# Fitting a nanobody to glutamine--fructose-6-phosphate aminotransferase

The surface covered by this nanobody combined nonpolar side chains on β-strands with loops bearing charged and polar groups. It belonged to a gammaproteobacterial glutamine--fructose-6-phosphate aminotransferase [isomerizing], possibly represented here by a single domain.

Target sequence: MLKNIFSTWNTQDVIPSMLQGLQRLEGEYGNFEGVGVATLMDRRIRHQYTQGTGPDLQHLLQKQSFSGHLGIAYMQPESAKYEKNGSVVHFYTTERLAVAYHGVIDNLSDIRNELWALGYEFETKTNGELVLSLIQRYLDIKLSPIDAIKTSAAHLQGIFALMALFAEPELLLAAGKYCPLQISVNGSLGYLGYDTKALSLLSSPITLVAEGNPVVLRPATTALSIENDFASF

Starting nanobody: QVQLVESGGGLVQAGGSLRLSCAASGSISNVLRMGWYRQAPGKQRELVAAIYSNGGTEYADSVKGRFTISRDNAKNTVYLQMNSLKPGDTAVYYCNLITSDDGDFEKYWGQGTQVTVSS

The two are predicted to dock like this:
């Protein structure tokens, strides 16, 4: 099953392009348990998930007047006891930070124990919450968002693709291990993903970004900074 | 269409050694990682050791210095050399293979092999 996480940015509003992206991926891969989006506008993260389809999500987003210049979209495969859980999206959000990832992270139990010993409390204890809490721990000791993501990615043992949405400053960051990041830009609209097939369905051309540093997207400079520095956009 | 076959488990006295093997067969491409997990009764399955396509390795803290993972790329086989075994190493050991197909991660599991360490 393909990776079902992508990020988008638009100088106007990402909601139409996110919904179009979800619709195209649903058409290609079918049979999803649910779809979700998280968007960033005015230094606030909003999240909506439905166990329906893209049209059901569109209806909910319209009723709630969702908008934003940066966002993460994801699709959950049908929940079954599949040993191929690499396709499952682990998502968690607060008002200030959202995290989506998929892949294999083997040291989450150790990280949970470390964070517990530092006084962190967990609402759900889901894998998404644990990864978000690790990033938050580095923010709490005053690392920048970029350094918090770099340090978190280095701390996580495994093979994964991770996207994070920050309310302050307003940023989208992507990082991973053994999972090449890919980007497609067309005018004021762009997509960021980890799956060449999925990304090509959304937009072209596709540029492979070398692994190493996180890719950084900023709302004010997305189209102008892309060729000079994908990490800053 | 990938099969993983483990071998080398069994009963051993504390302080002894075992070598586990796992052979991968079928349509295998873009191997990212091979590894070993273990699960004791009533406990969660945990990573024991992993070897990545670039030769990098990772170990659980409880086995560092005692266990060594290695790989024979020509045979698509991963080995776990287990030395200085302790009763706490008693578990079912599972071989794991992670592959990538255009950024999609596929995980494959063996059926497991029992390792029992007697005092």
């Amino acid at each position: 099953m393909l990776k079902n996480i992508f990020s988008t940015w638009n100088t106007q509003d990402v909601i139409p392009s996110m919904l179009q992206g979800l619709q195209r991926l649903e058409g290609e891969y079918g049979n999803f348990e649910g779809v979700g989006v998280a968007t960033l506008m005015d230094r606030r993260i909003r999240h909506q998930y439905t166990q329906g389809t893209g049209p059901d999500l569109q209806h909910l987003l319209q009723k709630q007047s969702f908008s934003g210049h940066l966002g993460i979209a994801y699709m959950q495969p049908e929940s079954a006891k599949y040993e191929k859980n690499g396709s499952v999206v682990h998502f968690y959000t607060t008002e200030r930070l959202a995290v989506a990832y998929h892949g294999v992270i083997d040291n989450l139990s150790d990280i949970r124990n470390e964070l517990w010993a530092l006084g962190y409390e967990f609402e759900t204890k889901t894998n998404g919450e644990l990864v978000l809490s690790l990033i938050q721990r580095y923010l709490d000791i005053k690392l920048s968002p970029i350094d918090a993501i770099k340090t978190s990615a280095a701390h996580l043992q495994g093979i994964f693709a991770l996207m994070a949405l920050f309310a302050e400053p307003e940023l989208l960051l992507a990082a991973g291990k053994y999972c090449p990041l890919q980007i497609s830009v067309n005018g004021s609209l762009g997509y960021l993903g980890y799956d060449t097939k999925a990304l090509s369905l959304l937009s072209s051309p596709i540029t492979l970004v070398a692994e190493g540093n996180p890719v950084v997207l900023r709302p004010a400079t997305t189209a102008l900074s892309i060729e000079n520095d994908f990490a800053s956009f | 269409q990938v099969q993983l076959v483990e071998s080398g488990g069994g009963l051993v006295q504390a302080g002894g050694s075992l070598r586990l093997s796992c052979a991968a067969s079928g349509s295998i491409s873009n191997v990212l990682r091979m590894g070993w997990y273990r699960q004791a009764p009533g406990k969660q399955r945990e990573l024991v050791a992993a070897i990545y396509s670039n030769g990098g390795t990772e170990y659980a803290d409880s086995v560092k210095g005692r266990f060594t993972i290695s790989r024979d790329n020509a045979k698509n086989t991963v080995y776990l050399q287990m030395n200085s075994l302790k009763p706490g190493d008693t578990a079912v050991y599972y071989c794991n293979l992670i592959t990538s197909d255009d950024g999609d991660f596929e995980k494959y599991w063996g059926q497991g092999t029992q390792v029992t360490v007697s005092s």

Every structure and binding outcome described here was computed rather than measured. Residues are numbered sequentially along each chain, not by an antibody scheme. Each round made replacements in the reference, the best design so far, and these were carried forward only where stated.

## CDR3 and the neighbouring binder loops

Round 1 combined S100R, D102Y and E106L in CDR3. S100 had no steady partner, D102 lay near the like-charged target D195, and E106 formed a salt bridge with target K84. The variant was predicted to perform better than the starting design and became the reference. R100 hydrogen-bonded to the backbone of target Y194, while Y102 and L106 only grazed the surface. The new bond and relief of charge repulsion may have outweighed the lost salt bridge, but no single replacement could be credited.

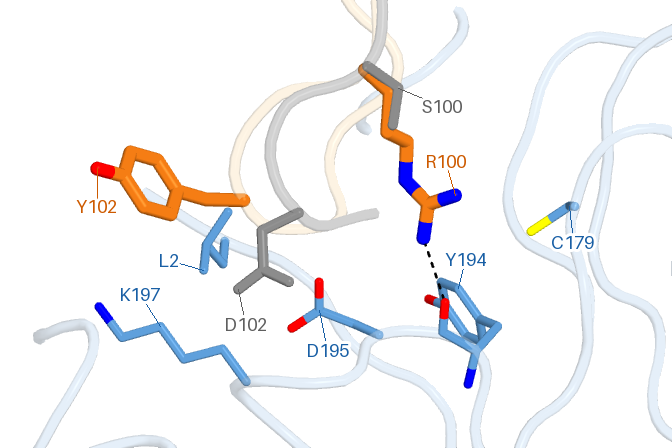
D102Y and S100R near target L2, C179, Y194, D195 and K197, with the old binder laid onto the new pose, old side chains gray, new ones orange and target residues blue. Throughout, dashed lines are the polar contacts of just the one model drawn; the description keeps to bonds found in a majority of the models.

Round 2 paired Y52I in CDR2 with D104G in CDR3. Y52 had rested against target I159 and Y178, and D104 against target L2. With these replacements, the modelled hold on the target loosened sharply, and no reliable pose emerged. Either the lost aromatic ring or a floppier CDR3 could have been responsible.

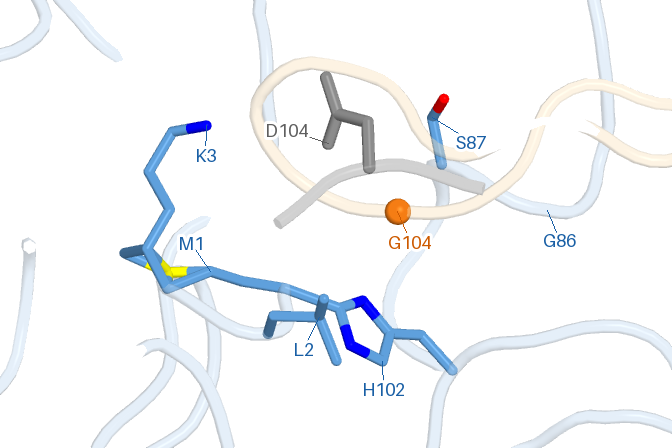
D104G with target M1, L2, K3, G86, S87 and H102.

Round 3 tried D104W alone, at the same contact with target L2. The variant was predicted to be a much weaker binder than the reference. It could not be placed with confidence, perhaps because this part of the loop had no room for a bulky indole.

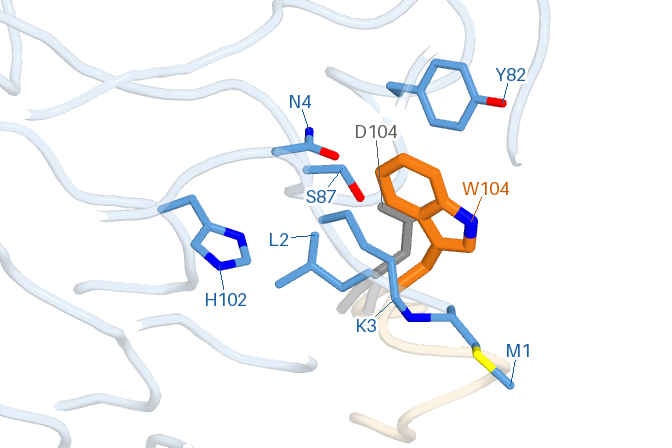
D104W near target L2, K3, Y82, S87 and H102.

Round 4 introduced L106M in CDR3, where leucine had just brushed target K84. In the prediction, the variant performed on par with the reference. Methionine settled against target N85, apparently exchanging one minor contact for another.

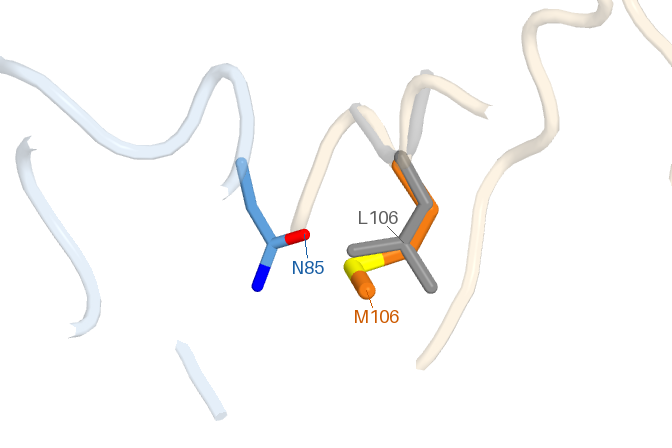
L106M beside target N85.

## The patch around target I159 and V104

Round 5 joined R33N in CDR1 with Y102M in CDR3. R33 had formed a salt bridge with target D106 and leaned on target I159, while Y102 had skimmed target L2, D195 and K197. The computed grip became far looser, with no dependable pose. Losing the charge pair seemed the likelier cause, although the two replacements were not separated.

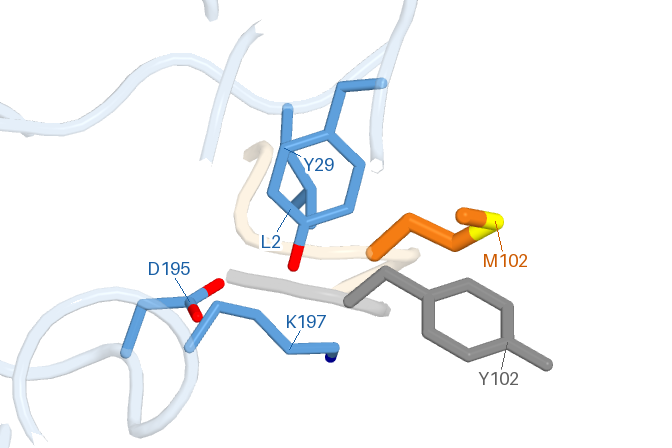
Y102M with target L2, Y29, D195 and K197.

Round 6 made F105H in CDR3, where the phenyl ring had nestled among target H102, G103, I159 and C179. Of variant and reference, the variant was expected to be by far the weaker binder. No convincing complex was found, suggesting that the smaller, more polar imidazole suited this pocket poorly.

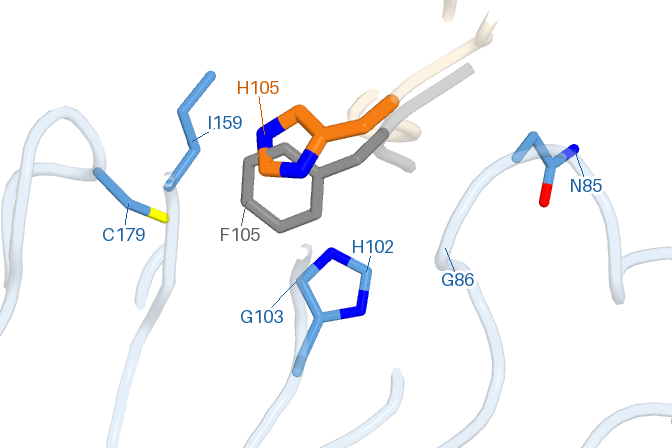
F105H among target H102, G103, I159 and C179.

Round 7 combined Y52L and F105L, replacing two binder rings that had both touched target I159. The variant performed far worse than the reference in the model, and its position remained uncertain. Leucine is also nonpolar, so ring size or flatness probably mattered at one or both sites.

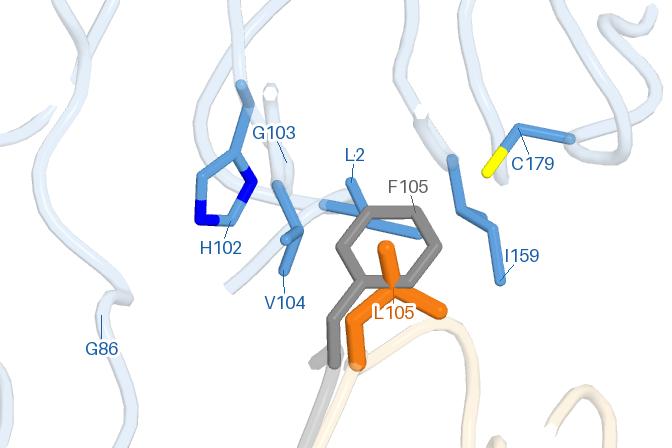
F105L among target H102, G103, V104, I159 and C179.

Round 8 introduced K107Y in CDR3, where lysine had lain against target V104. With tyrosine, the predicted hold loosened. Y107 touched target N85 as well as V104, but binder I98 lost its own contact with that valine. The ring may have gained its place at a neighbour's expense.

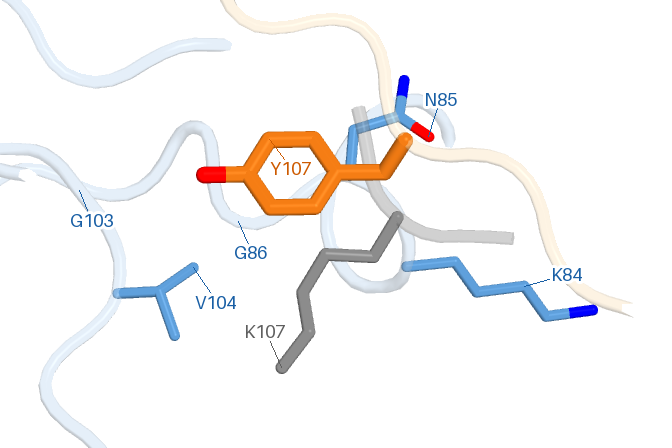
K107Y with target K84, N85, G86, G103 and V104.

Round 9 paired S29T in CDR1 with K107Q. S29 had made no lasting contact, and K107 had rested on target V104. The variant was computed to bind neither more strongly nor more weakly than the reference. Consistent with this, T29 found no steady partner and Q107 kept the valine contact.

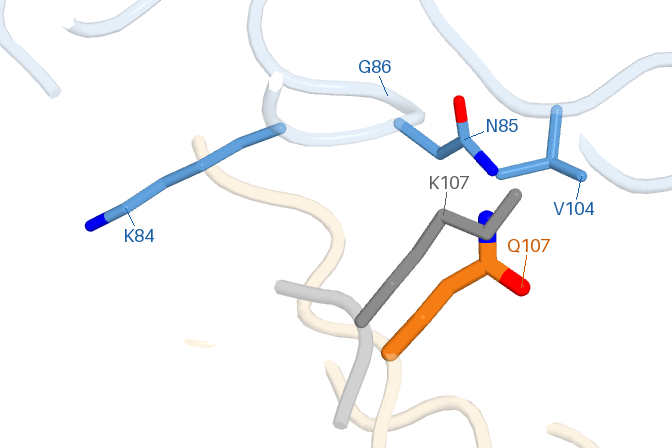
K107Q beside target K84, N85, G86 and V104.

Round 10 tested R33H alone, at the binder's contact with target D106 and I159. Predicted performance fell far below that of the reference, and no trustworthy pose remained. Histidine, shorter and mostly uncharged, probably could not reproduce arginine's salt bridge.

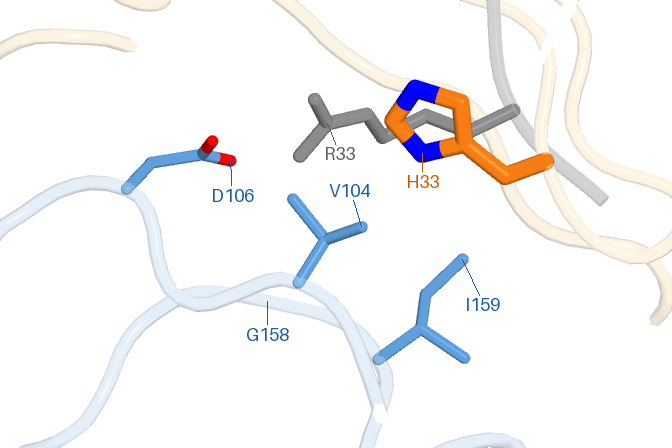
R33H with target V104, D106, G158 and I159.

## The target loops around Y178 and S87, and the strands nearby

Round 11 combined N54Q in CDR2 with D104S. N54 had touched target Y178, and D104 target L2. The modelled hold slackened greatly. Yet Q54 still met target Y178 and S104 hydrogen-bonded to target S87, so the contacts did not explain the loss.

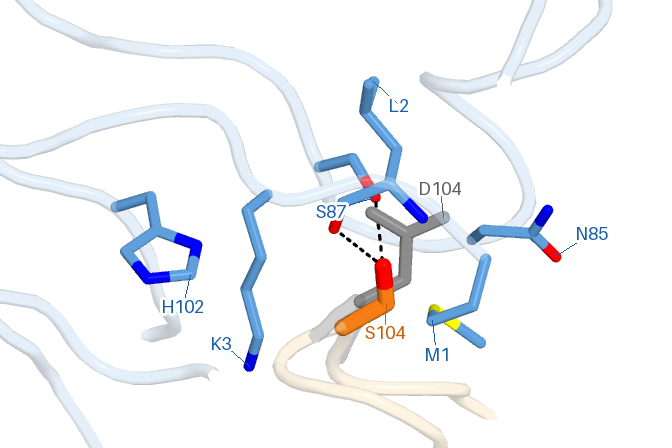
D104S near target L2, K3, N85, S87 and H102.

Round 12 brought together R33Y and F105H, replacing the partner of target D106 and the ring beside target I159 and C179. This variant was predicted to be a far weaker binder, with no reliable placement. F105H alone had done likewise, leaving the effect of tyrosine unknown.

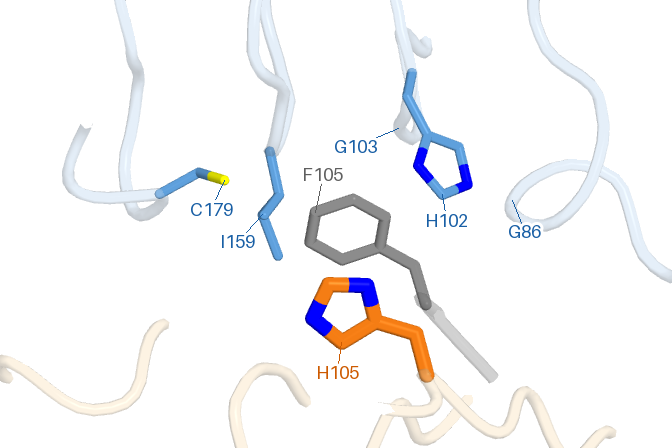
F105H near target G86, H102, G103, I159 and C179, with the variant laid onto the earlier design's pose.

Round 13 made K107Q by itself, replacing the lysine that lay on target V104. The variant was predicted to perform far better and became the reference. Q107 retained that contact and added a backbone-to-backbone hydrogen bond with target N85. Binder D104 gained hydrogen bonds to target H102 and the backbone of target S87, despite approaching the like-charged target E83. Neutral, slender glutamine may have let CDR3 settle closer to the target loop. The contacts did not reveal why this benefit had been absent alongside S29T.

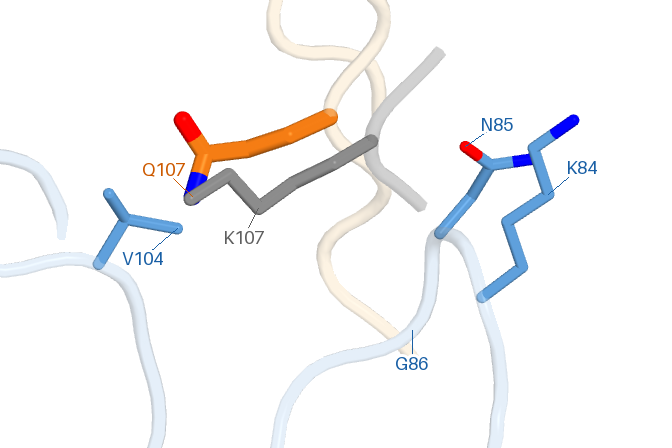
K107Q with target K84, N85, G86 and V104.

Round 14 combined Y52E and N54L in CDR2 with G103D in CDR3. Both CDR2 residues had touched target Y178, Y52 had also met target I159, and the glycine had grazed target K3, H102 and D195. The computed hold loosened drastically, leaving no credible pose. Charge beside a nonpolar patch, or an aspartate crowded against target D195, might have been to blame.

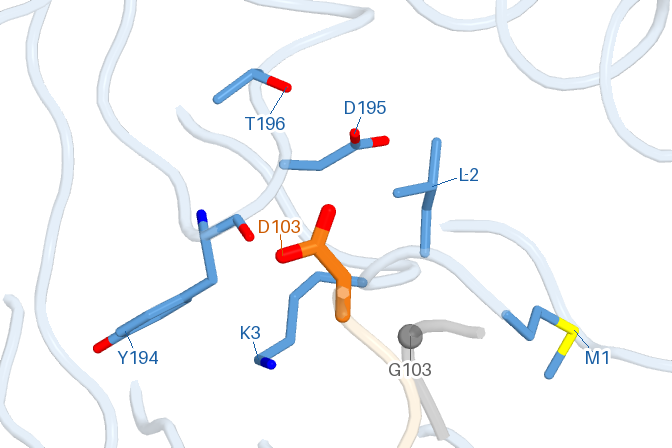
G103D near target L2, K3, Y194, D195 and T196.

Round 15 paired L32Q in CDR1 with G56D in CDR2. L32 had pressed on target I159, while G56 had scarcely reached target Y178. The variant was predicted to be the stronger binder and became the reference. D56 lay against target Y178 and hydrogen-bonded to it, whereas Q32 only brushed target I159 and Y178. Binder Q107 gained another hydrogen bond to target N85, D104 lost its bond to target H102, and E58 approached the like-charged target D106. Closer engagement of the tyrosine plausibly helped, though neither replacement was tested alone.

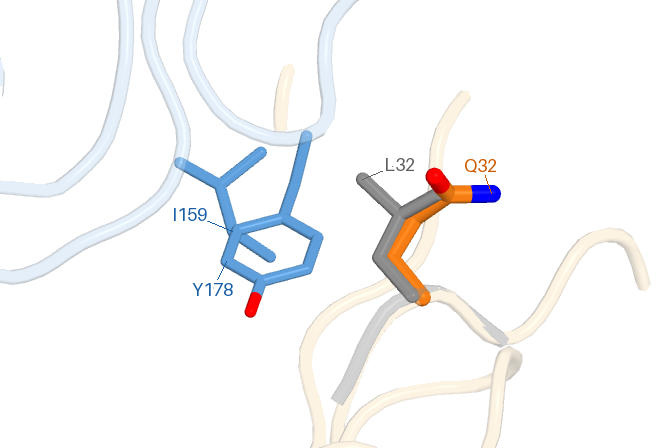
L32Q beside target I159 and Y178.

Round 16 combined R100Y and F105Q in CDR3. R100 had bonded to the backbone of target Y194, while F105 had filled its pocket and bonded through its backbone to target S87. The variant was modelled as performing far worse than the reference. Y100 lay on target M1 and L2, Q105 touched target L2 and bonded to the backbones of target G86 and V104, and binder G103 lost its bonds to target H102 and D195. The loop apparently rearranged, and its new contacts did not make up for the old ones.

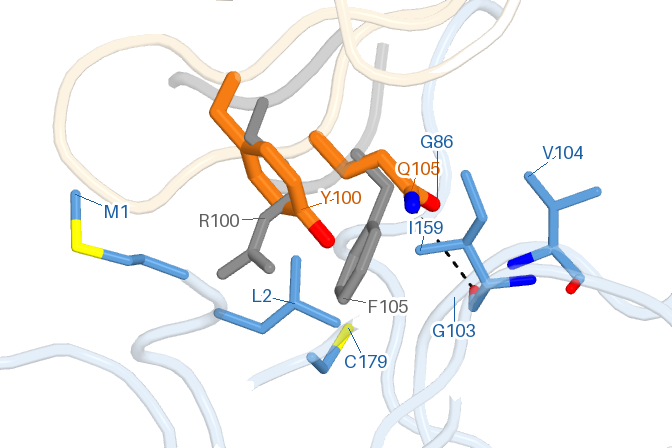
F105Q and R100Y with target M1, L2, G86, V104, I159 and C179.

## The interface as a whole

The best design came from round 15 and carried L32Q, G56D, S100R, D102Y, E106L and K107Q. It was predicted to bind far better than the starting nanobody, with a confidently modelled interface.

Final nanobody: QVQLVESGGGLVQAGGSLRLSCAASGSISNVQRMGWYRQAPGKQRELVAAIYSNGDTEYADSVKGRFTISRDNAKNTVYLQMNSLKPGDTAVYYCNLITRDYGDFLQYWGQGTQVTVSS

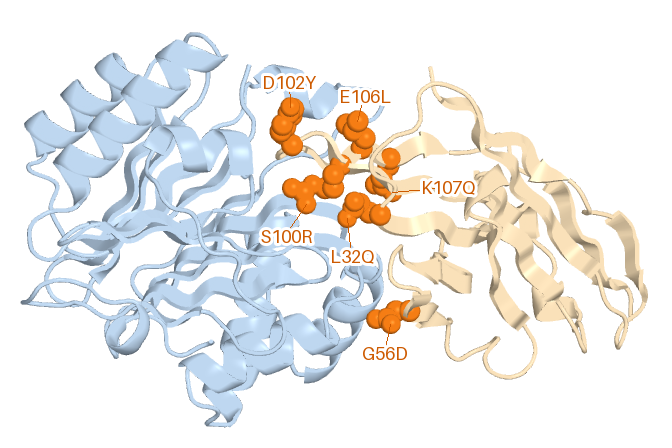
The final complex, with the target pale blue, the binder pale orange and side chains that differ from the start as orange spheres.

The predictions favored a binder with arginine at 33 to pair with target D106 and phenylalanine at 105 to fill the pocket beside target I159. Tyrosine at 52 also appeared valuable, although it was only ever replaced alongside other residues. Around this core, they favored glutamine at 107 over lysine or tyrosine, and aspartate at 104, which in the final model formed a salt bridge with target K3 and hydrogen bonds with target S87.

On the less direct evidence of combined replacements, they also favored hydrogen-bonding side chains at 56 and 100, no negative charge at 102, and glycine at 103. They argued against shortening and neutralizing R33, exchanging F105 for a polar residue, putting a bulky ring at 104, or placing acidic side chains near target D195.